The target was a SWIM-type domain-containing protein from Thermoprotei.

Target sequence: MSGSSPEDECSDISEGLGEKSREKAKKAAKEGRVVLVYKEPEIAFFLGSDGDYLVVPYTYCSCKDFSLNVIARKRRKACYHMLSYCLSKSMGTLVEHQVRDRVELTSFVRETLLGGRAEGLRKLINITESSRKGEK

Starting nanobody, numbered sequentially along the chain: QVQLQESGGGLVQAGGSLRLSCAASGSISSILRRGWYRQAPGKEREFVAAIYRGGMTDYADSVKGRFTISRDNAKNTVYLQMNSLKPEDTAVYYCAVTLIARSTPSYWGQGTQVTVSS

Predicted complex (target, then binder):
């Protein structure tokens, strides 16, 4: 077997992330929570249980951890949502759903940034988020 | 809504082979992975094999090298080729579908019995 694991392939961007964050990223990647919707440039969404985030791989995430700890305080190179993208790609669990046009892309971005969830995207890929009361 | 139908189970002597099939019907746009689980009498249901929407496969250690999961997207069917069967492979085998954003299967088939005799 090749000597490269997903964690090894993504080690550069995981710098500064603690073990809990790395495990959250791996779990999210295994659950298919990262959806790539546009390829040039690559634009993805992280579909979380408590909110969704716009992810521009290796460049930007709309979450507060990115703005505070990557940009302002420079404590780490990426938030765990960005690590999840790298892990998803390396594991082969990245969900791809190419938008039809830029209007659809803009609507997903606007819903996420203004409303906290990519509702249109979730409907298109037919995701039903599990409730806090239990599965199903 | 997805419905799953297993077929291909039966009785086989140790060292033999069986091929299980799982046909799916209904809309499946949110499927992350399709797979197989099994449950032997008195034991917990355990993971056997899965194939992800992107083509990656995963196997339980106990079946690696003996079992192969594959799919035919045109027929909306997943297969489990089981070779070098052992008595400890005796179980009810369940086809399962796990949706995006889930850790555990969301849909199950009714199961098909596989019995491996000495």

All structures and outcomes here came from computational prediction, and none was measured in an assay.

## Variant 1: P105T and S106R

Neither P105 nor S106, in the binder's CDR3, had a steady target contact. Introducing P105T and S106R gave much looser predicted binding, with no reliable pose, and the starting design was kept. Contacts did not explain this, although removing a proline may have loosened the loop.

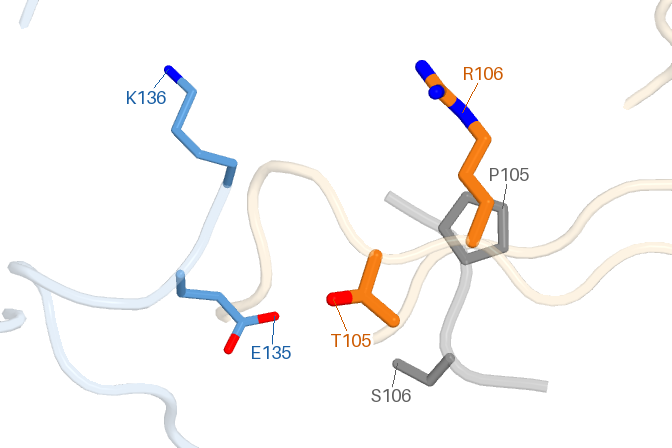
P105T and S106R are shown with target E135 and K136, with old side chains gray, new ones orange and target residues blue. Dashes in these pictures mark polar contacts in a single prediction; the text follows the consensus of the predictions, so the two can differ.

## Variant 2: L32A and A101S

In CDR1, binder L32 packed against target E31 and G32. In CDR3, A101 used its backbone to hydrogen-bond with target E31 and R33, and also rested on R33. The binder was changed by L32A and A101S, and predicted binding was severely impaired. The complex could not be modelled with confidence. Lost packing at position 32 or a hydroxyl beside the backbone bonds could have been responsible.

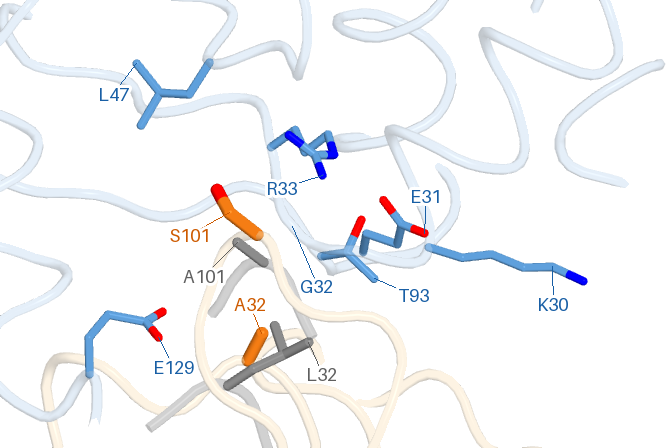
L32A and A101S are shown with target residues including E31, G32 and R33.

## Variant 3: A101Q and R102K

Next to A101 and its backbone bonds, binder R102 hydrogen-bonded to the backbone of target T128 and lay against S130. With A101Q and R102K introduced, predicted affinity fell sharply, and no dependable pose emerged. Lysine preserved the charge, so the trouble may have been the loss of arginine's shape or the bulk of glutamine.

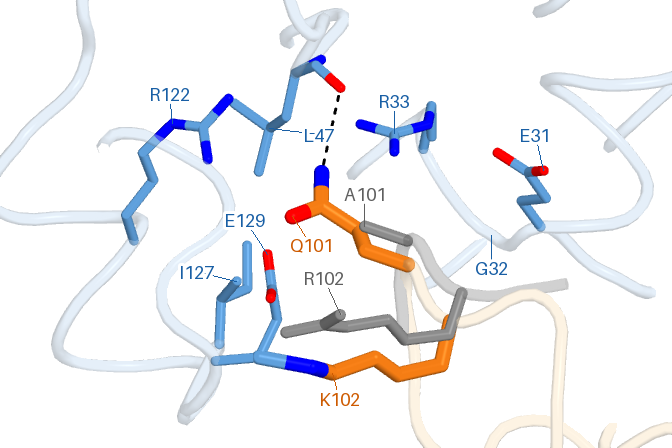
A101Q and R102K are shown with target residues including E31, R33 and I127.

## Variant 4: S103K and P105T

Binder S103 hydrogen-bonded to E31 on a target helix, while P105 had no steady partner. The predicted affinity of the S103K, P105T variant decreased. K103 only grazed target E31, and T105 brushed K136. Binder G54 gained a backbone bond with target G92, but R102 lost its bond to target T128. Despite its complementary charge, lysine may have been too long to replace serine's close hydrogen bond.

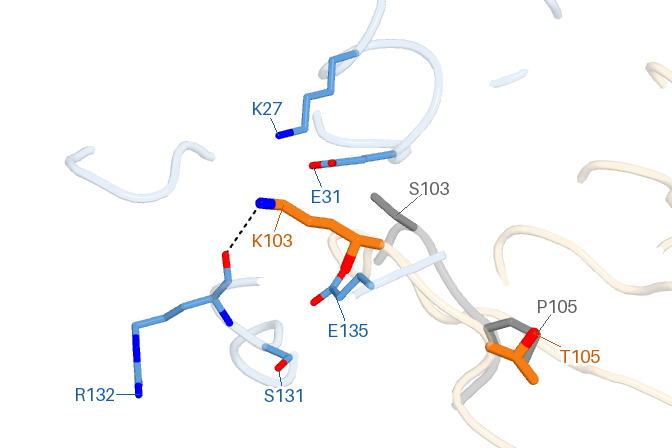
S103K and P105T are shown with target residues including K27, E31 and E135.

## Variant 5: R53H and R102Y

In CDR2, binder R53 packed against V95 on a target strand, while R102 engaged target T128 and S130. Introducing R53H and R102Y gave much looser predicted binding. The pose was uncertain, so the effects of exchanging each flexible arginine for a ring could not be separated.

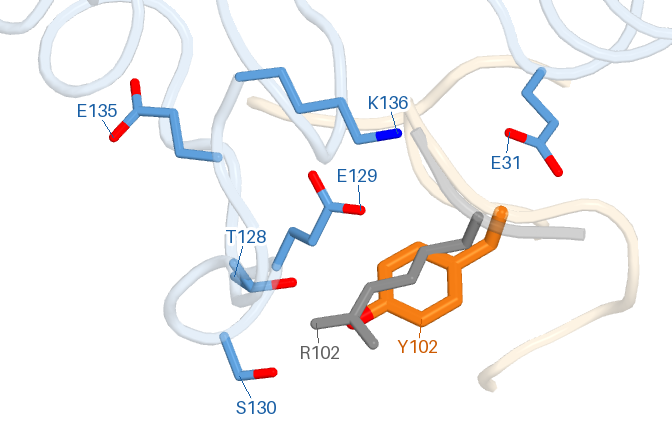
R102Y is shown with target residues including T128, E129 and S130.

## Variant 6: Y52W and R102H

Binder Y52, in CDR2, rested on target T93, and R102 contacted target T128 and S130. The binder was changed by Y52W and R102H, and predicted binding was enhanced. This became the best design so far.

W52 still packed on target T93 and now hydrogen-bonded to the backbone of K30. H102 kept the packing on target S130 without the bond to T128. Binder M56 gained a backbone bond with target G92 and packing on T93, while I100 reached target I125. Tryptophan's broad ring and NH donor plausibly seated CDR2 better, though histidine may also have contributed.

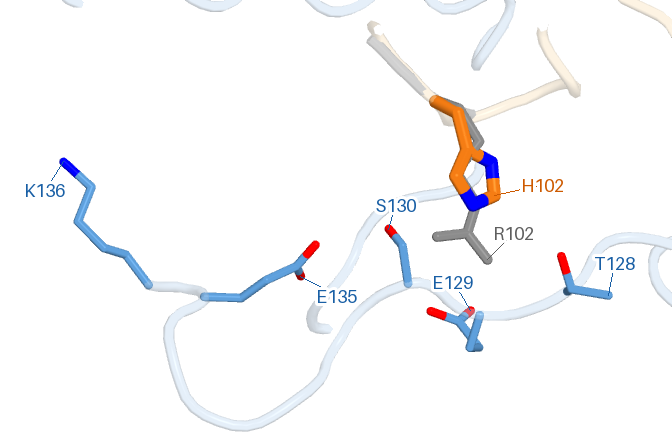
R102H is shown with target residues including T128, E129 and S130.

## Variant 7: W52H and G54H

Binder W52 bridged target K30 and T93, and G54 lay lightly against target G92 and L94. With W52H and G54H introduced, predicted affinity fell steeply.

H52 packed on target G92 in place of tryptophan's contacts. H54 hydrogen-bonded to the backbone of target L94 and packed on L94 and E96. However, binder M56 lost its bond with target G92 and its packing on T93, and binder S30 came away from target N126. The new contacts apparently could not make up for a disturbed CDR2.

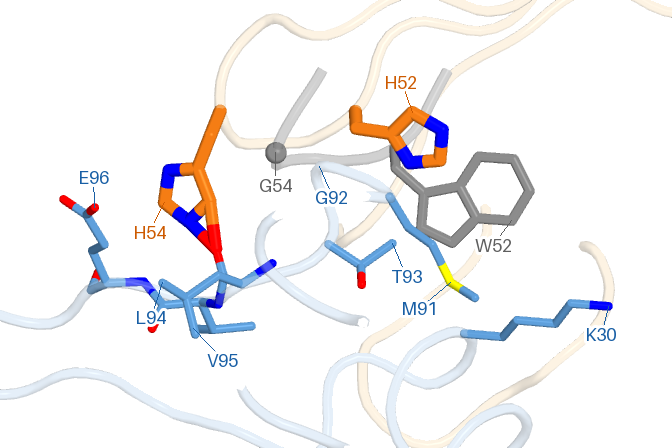
W52H and G54H are shown with target residues including K30, G92, T93 and L94.

## Variant 8: W52Y and L99T

Binder W52 held the backbone of target K30 and packed on T93, whereas L99 in CDR3 only skimmed target T128. The predicted affinity of the W52Y, L99T variant decreased. Y52 kept the packing but lost the hydrogen bond, and T99 had no steady contact. Binder M56 again lost its bond with target G92 and its packing on T93. This reversal suggested that tryptophan supported the neighbouring contacts, although L99T prevented a clean test.

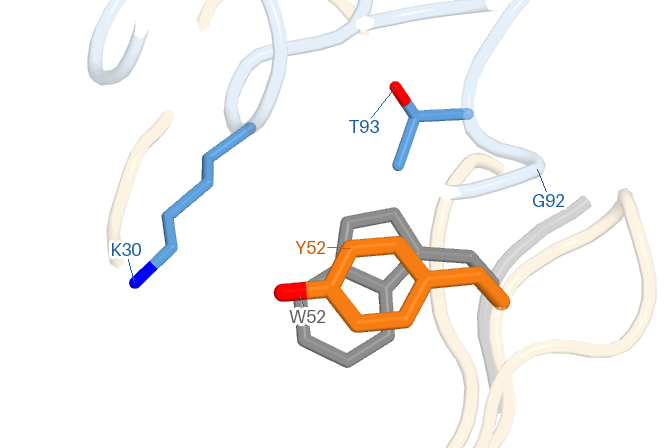
W52Y is shown with target K30, G92 and T93.

## Variant 9: S29N and I100T

Binder S29, in CDR1, lightly touched target L124, I125 and N126. In CDR3, I100 packed on the hydrophobic target residues V95, I125 and I127. Introducing S29N and I100T gave much looser predicted binding.

N29 found no steady partner. T100 packed on target G32 and I127 but no longer on V95 or I125, and binder M56 lost its bond with target G92. Threonine was probably too small and polar for this patch.

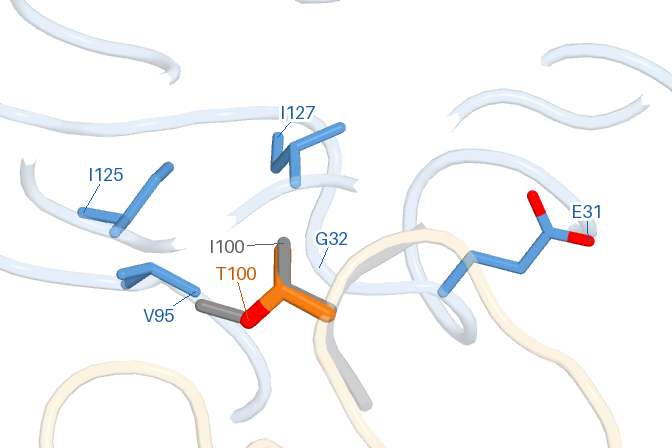
I100T is shown with target residues including G32, V95, I125 and I127.

## Variant 10: L32N, D58E and I100M

Binder L32 packed on target E31 and G32, D58 in CDR2 had no steady contact, and I100 covered the hydrophobic patch. The binder was changed by L32N, D58E and I100M, and predicted binding was enhanced. All were carried forward in the best design so far.

N32 hydrogen-bonded to the backbone of target K30 and E31, where a helix gives way to a loop and carbonyls are likely to be available to an amide donor. E58, one methylene longer than aspartate, formed a salt bridge with target K30, and binder W52 now packed on that lysine too. M100 kept the packing on target V95 and I127, though not I125. The added contacts around K30 offered a likely explanation, but no substitution was tested alone.

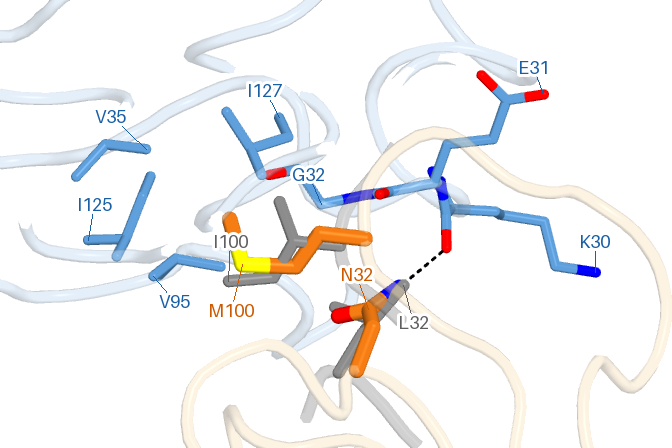
L32N and I100M are shown with target residues including K30, E31, V95 and I127.

## Variant 11: N32I and M56D

Binder N32 bonded to the backbone of target K30 and E31. M56 packed along target M91, G92 and T93 and shared a backbone bond with G92. With N32I and M56D introduced, predicted affinity fell sharply, leaving no trustworthy pose. Isoleucine has no side-chain donor, and aspartate put a charge where a nonpolar chain had packed, so either could have been costly.

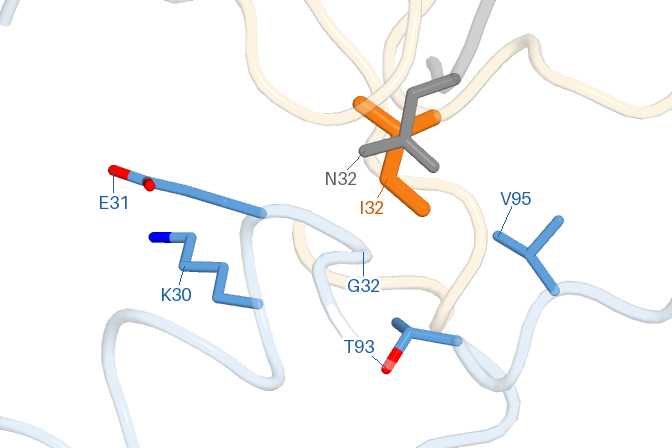
N32I is shown with target residues including K30, E31 and G32.

## Variant 12: S30T, A101V and S103P

Binder S30 grazed target I125 and N126. A101 kept its backbone bonds with target E31 and R33 and packed on I127, while S103 hydrogen-bonded to target K27 and E31. The predicted affinity of the S30T, A101V, S103P variant decreased greatly, and its placement was unresolved. Branched valine may have crowded the backbone bonds, while proline removed serine's hydroxyl and constrained the loop.

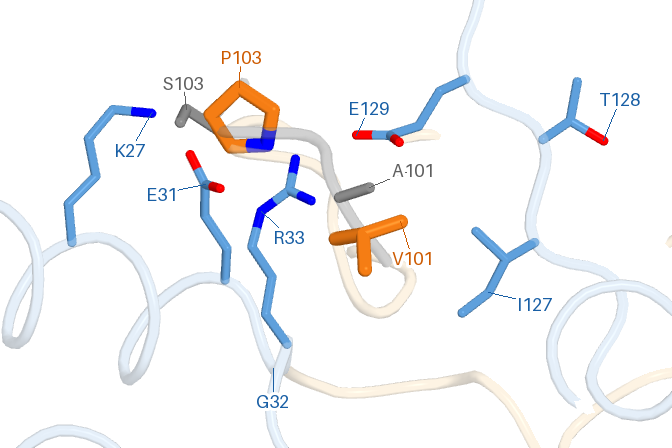
A101V and S103P are shown with target residues including K27, E31, R33 and I127.

## Variant 13: S27F, G54I and S103A

Binder S27, in CDR1, had no steady contact, G54 brushed target G92 and L94, and S103 bonded to target K27 and E31. Introducing S27F, G54I and S103A gave much looser predicted binding, without a credible pose. Loss of the hydroxyl at 103 was one possible cause, and added bulk in the CDR2 turn was another.

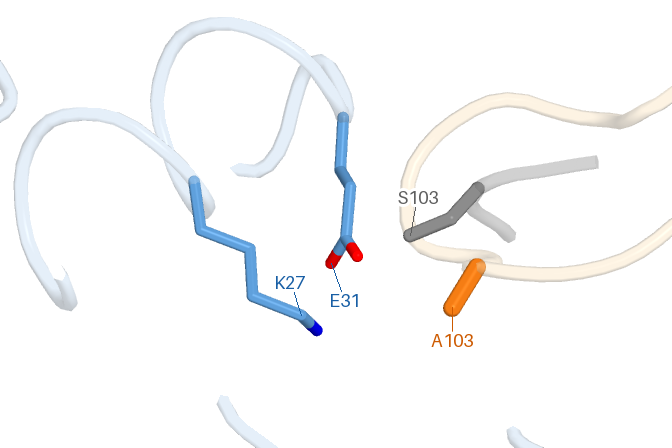
S103A is shown with target K27 and E31.

## Variant 14: R53A and S103R

Binder R53 packed on target V95, and S103 linked target K27 and E31. The binder was changed by R53A and S103R, and predicted binding was severely impaired.

A53 made only glancing contacts. R103 formed a salt bridge with target E31 but pressed against the like-charged K27. Binder S29 and A101 gained bonds to target I125 and S130, respectively, yet N32 lost its bond to target E31, W52 to K30 and A101 to R33. Charge repulsion and reduced packing probably outweighed the salt bridge.

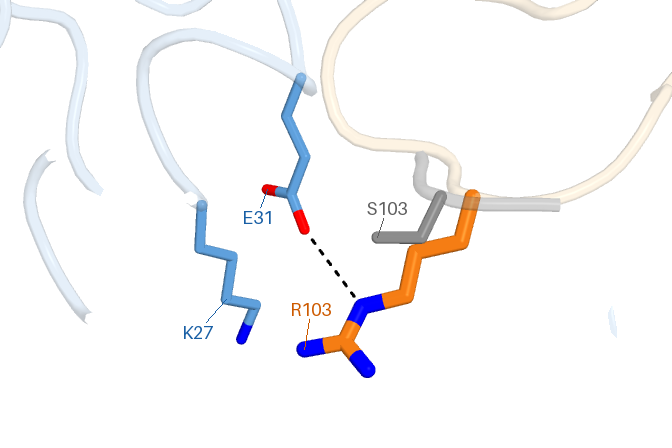
S103R is shown with target K27 and E31.

## Variant 15: R53Y and S103R

Binder R53 again began on target V95, and S103 on target K27 and E31. With R53Y and S103R introduced, predicted affinity fell steeply, and no pose was well supported. A large ring at 53 did not rescue the design, consistent with arginine being a poor match beside target K27.

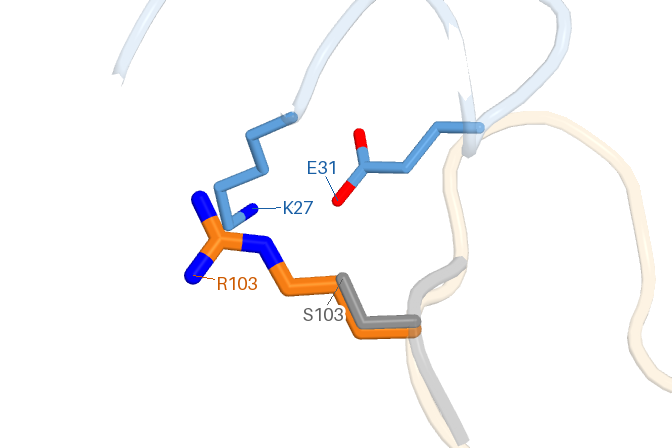
S103R is shown with target K27 and E31, with the variant laid onto the earlier design's pose.

## Variant 16: R53Y, G54R and L99E

Binder R53 packed on target V95, while G54 lightly touched target G92 and L94, and L99 skimmed target T128. The predicted affinity of the R53Y, G54R, L99E variant decreased greatly. With no reliable complex, the cause remained open, though tyrosine and arginine together may have crowded CDR2.

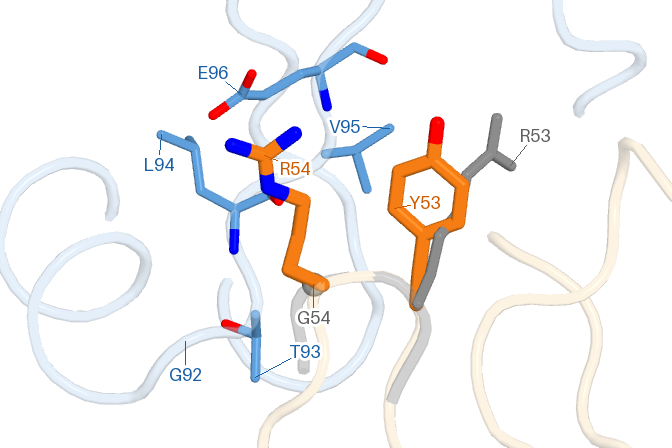
R53Y and G54R are shown with target G92 through E96, with the variant laid onto the earlier design's pose.

## Variant 17: R34M and S106D

Neither binder R34 in CDR1 nor S106 in CDR3 had a steady target contact. Introducing R34M and S106D gave tighter predicted binding, and both were retained. The new residues also lacked steady contacts, but binder H102 gained a hydrogen bond to the backbone of target S130. The effect was presumably indirect, perhaps through loop shape or reduced positive charge.

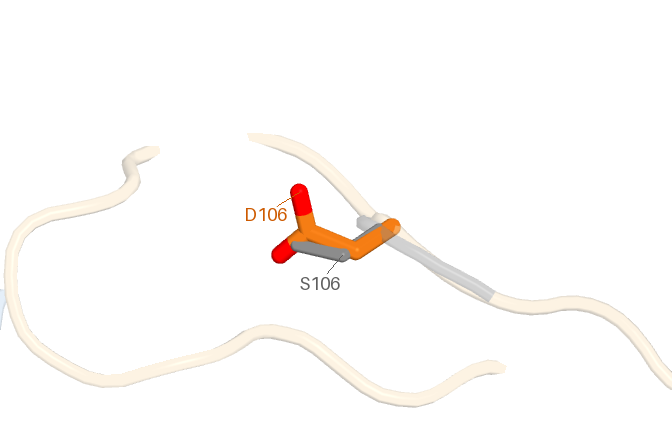
S106D is shown, with no target residue close enough to be drawn.

## What the predictions favored

Variant 17 was the best overall, combining L32N, R34M, Y52W, D58E, I100M, R102H and S106D. Its interface was modelled with confidence, and its predicted binding was far better than at the start.

Final sequence: QVQLQESGGGLVQAGGSLRLSCAASGSISSINRMGWYRQAPGKEREFVAAIWRGGMTEYADSVKGRFTISRDNAKNTVYLQMNSLKPEDTAVYYCAVTLMAHSTPDYWGQGTQVTVSS

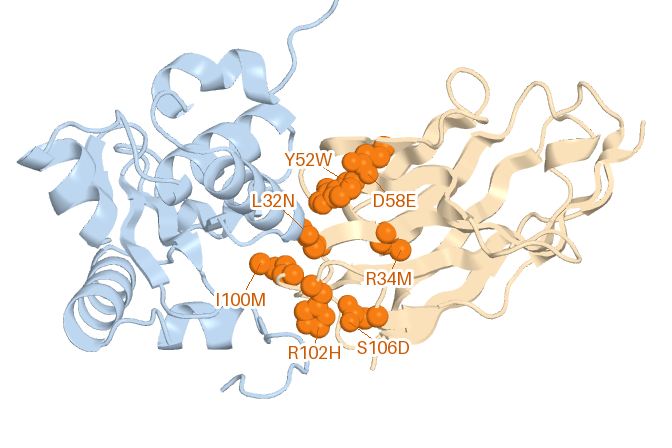
The final complex is shown with the target pale blue, the binder pale orange and side chains that differ from the start as orange spheres.

The predictions favored a binder that gathered around target K30 and E31, with asparagine at 32 bonding to their backbone, tryptophan at 52 spanning K30 and T93, and glutamate at 58 reaching the lysine's charge. Methionine at 56 lay along target M91 to T93, with binder G55 and M56 bonding to the backbone of G92. Target V95 and I127 suited a sizeable nonpolar residue at 100, with binder R53 adding packing on V95.

In the rest of CDR3, the predictions favored alanine at 101, whose backbone bonded to target E31 and R33, histidine at 102 against target T128 and S130, and a small hydroxyl at 103 between the opposite charges of target K27 and E31. They disfavored variants with long basic residues at 103, threonine at 100, aspartate at 56 or smaller rings at 52, and every variant that replaced R53, G54 or A101. Because substitutions always came in combination, each of these preferences remained an inference.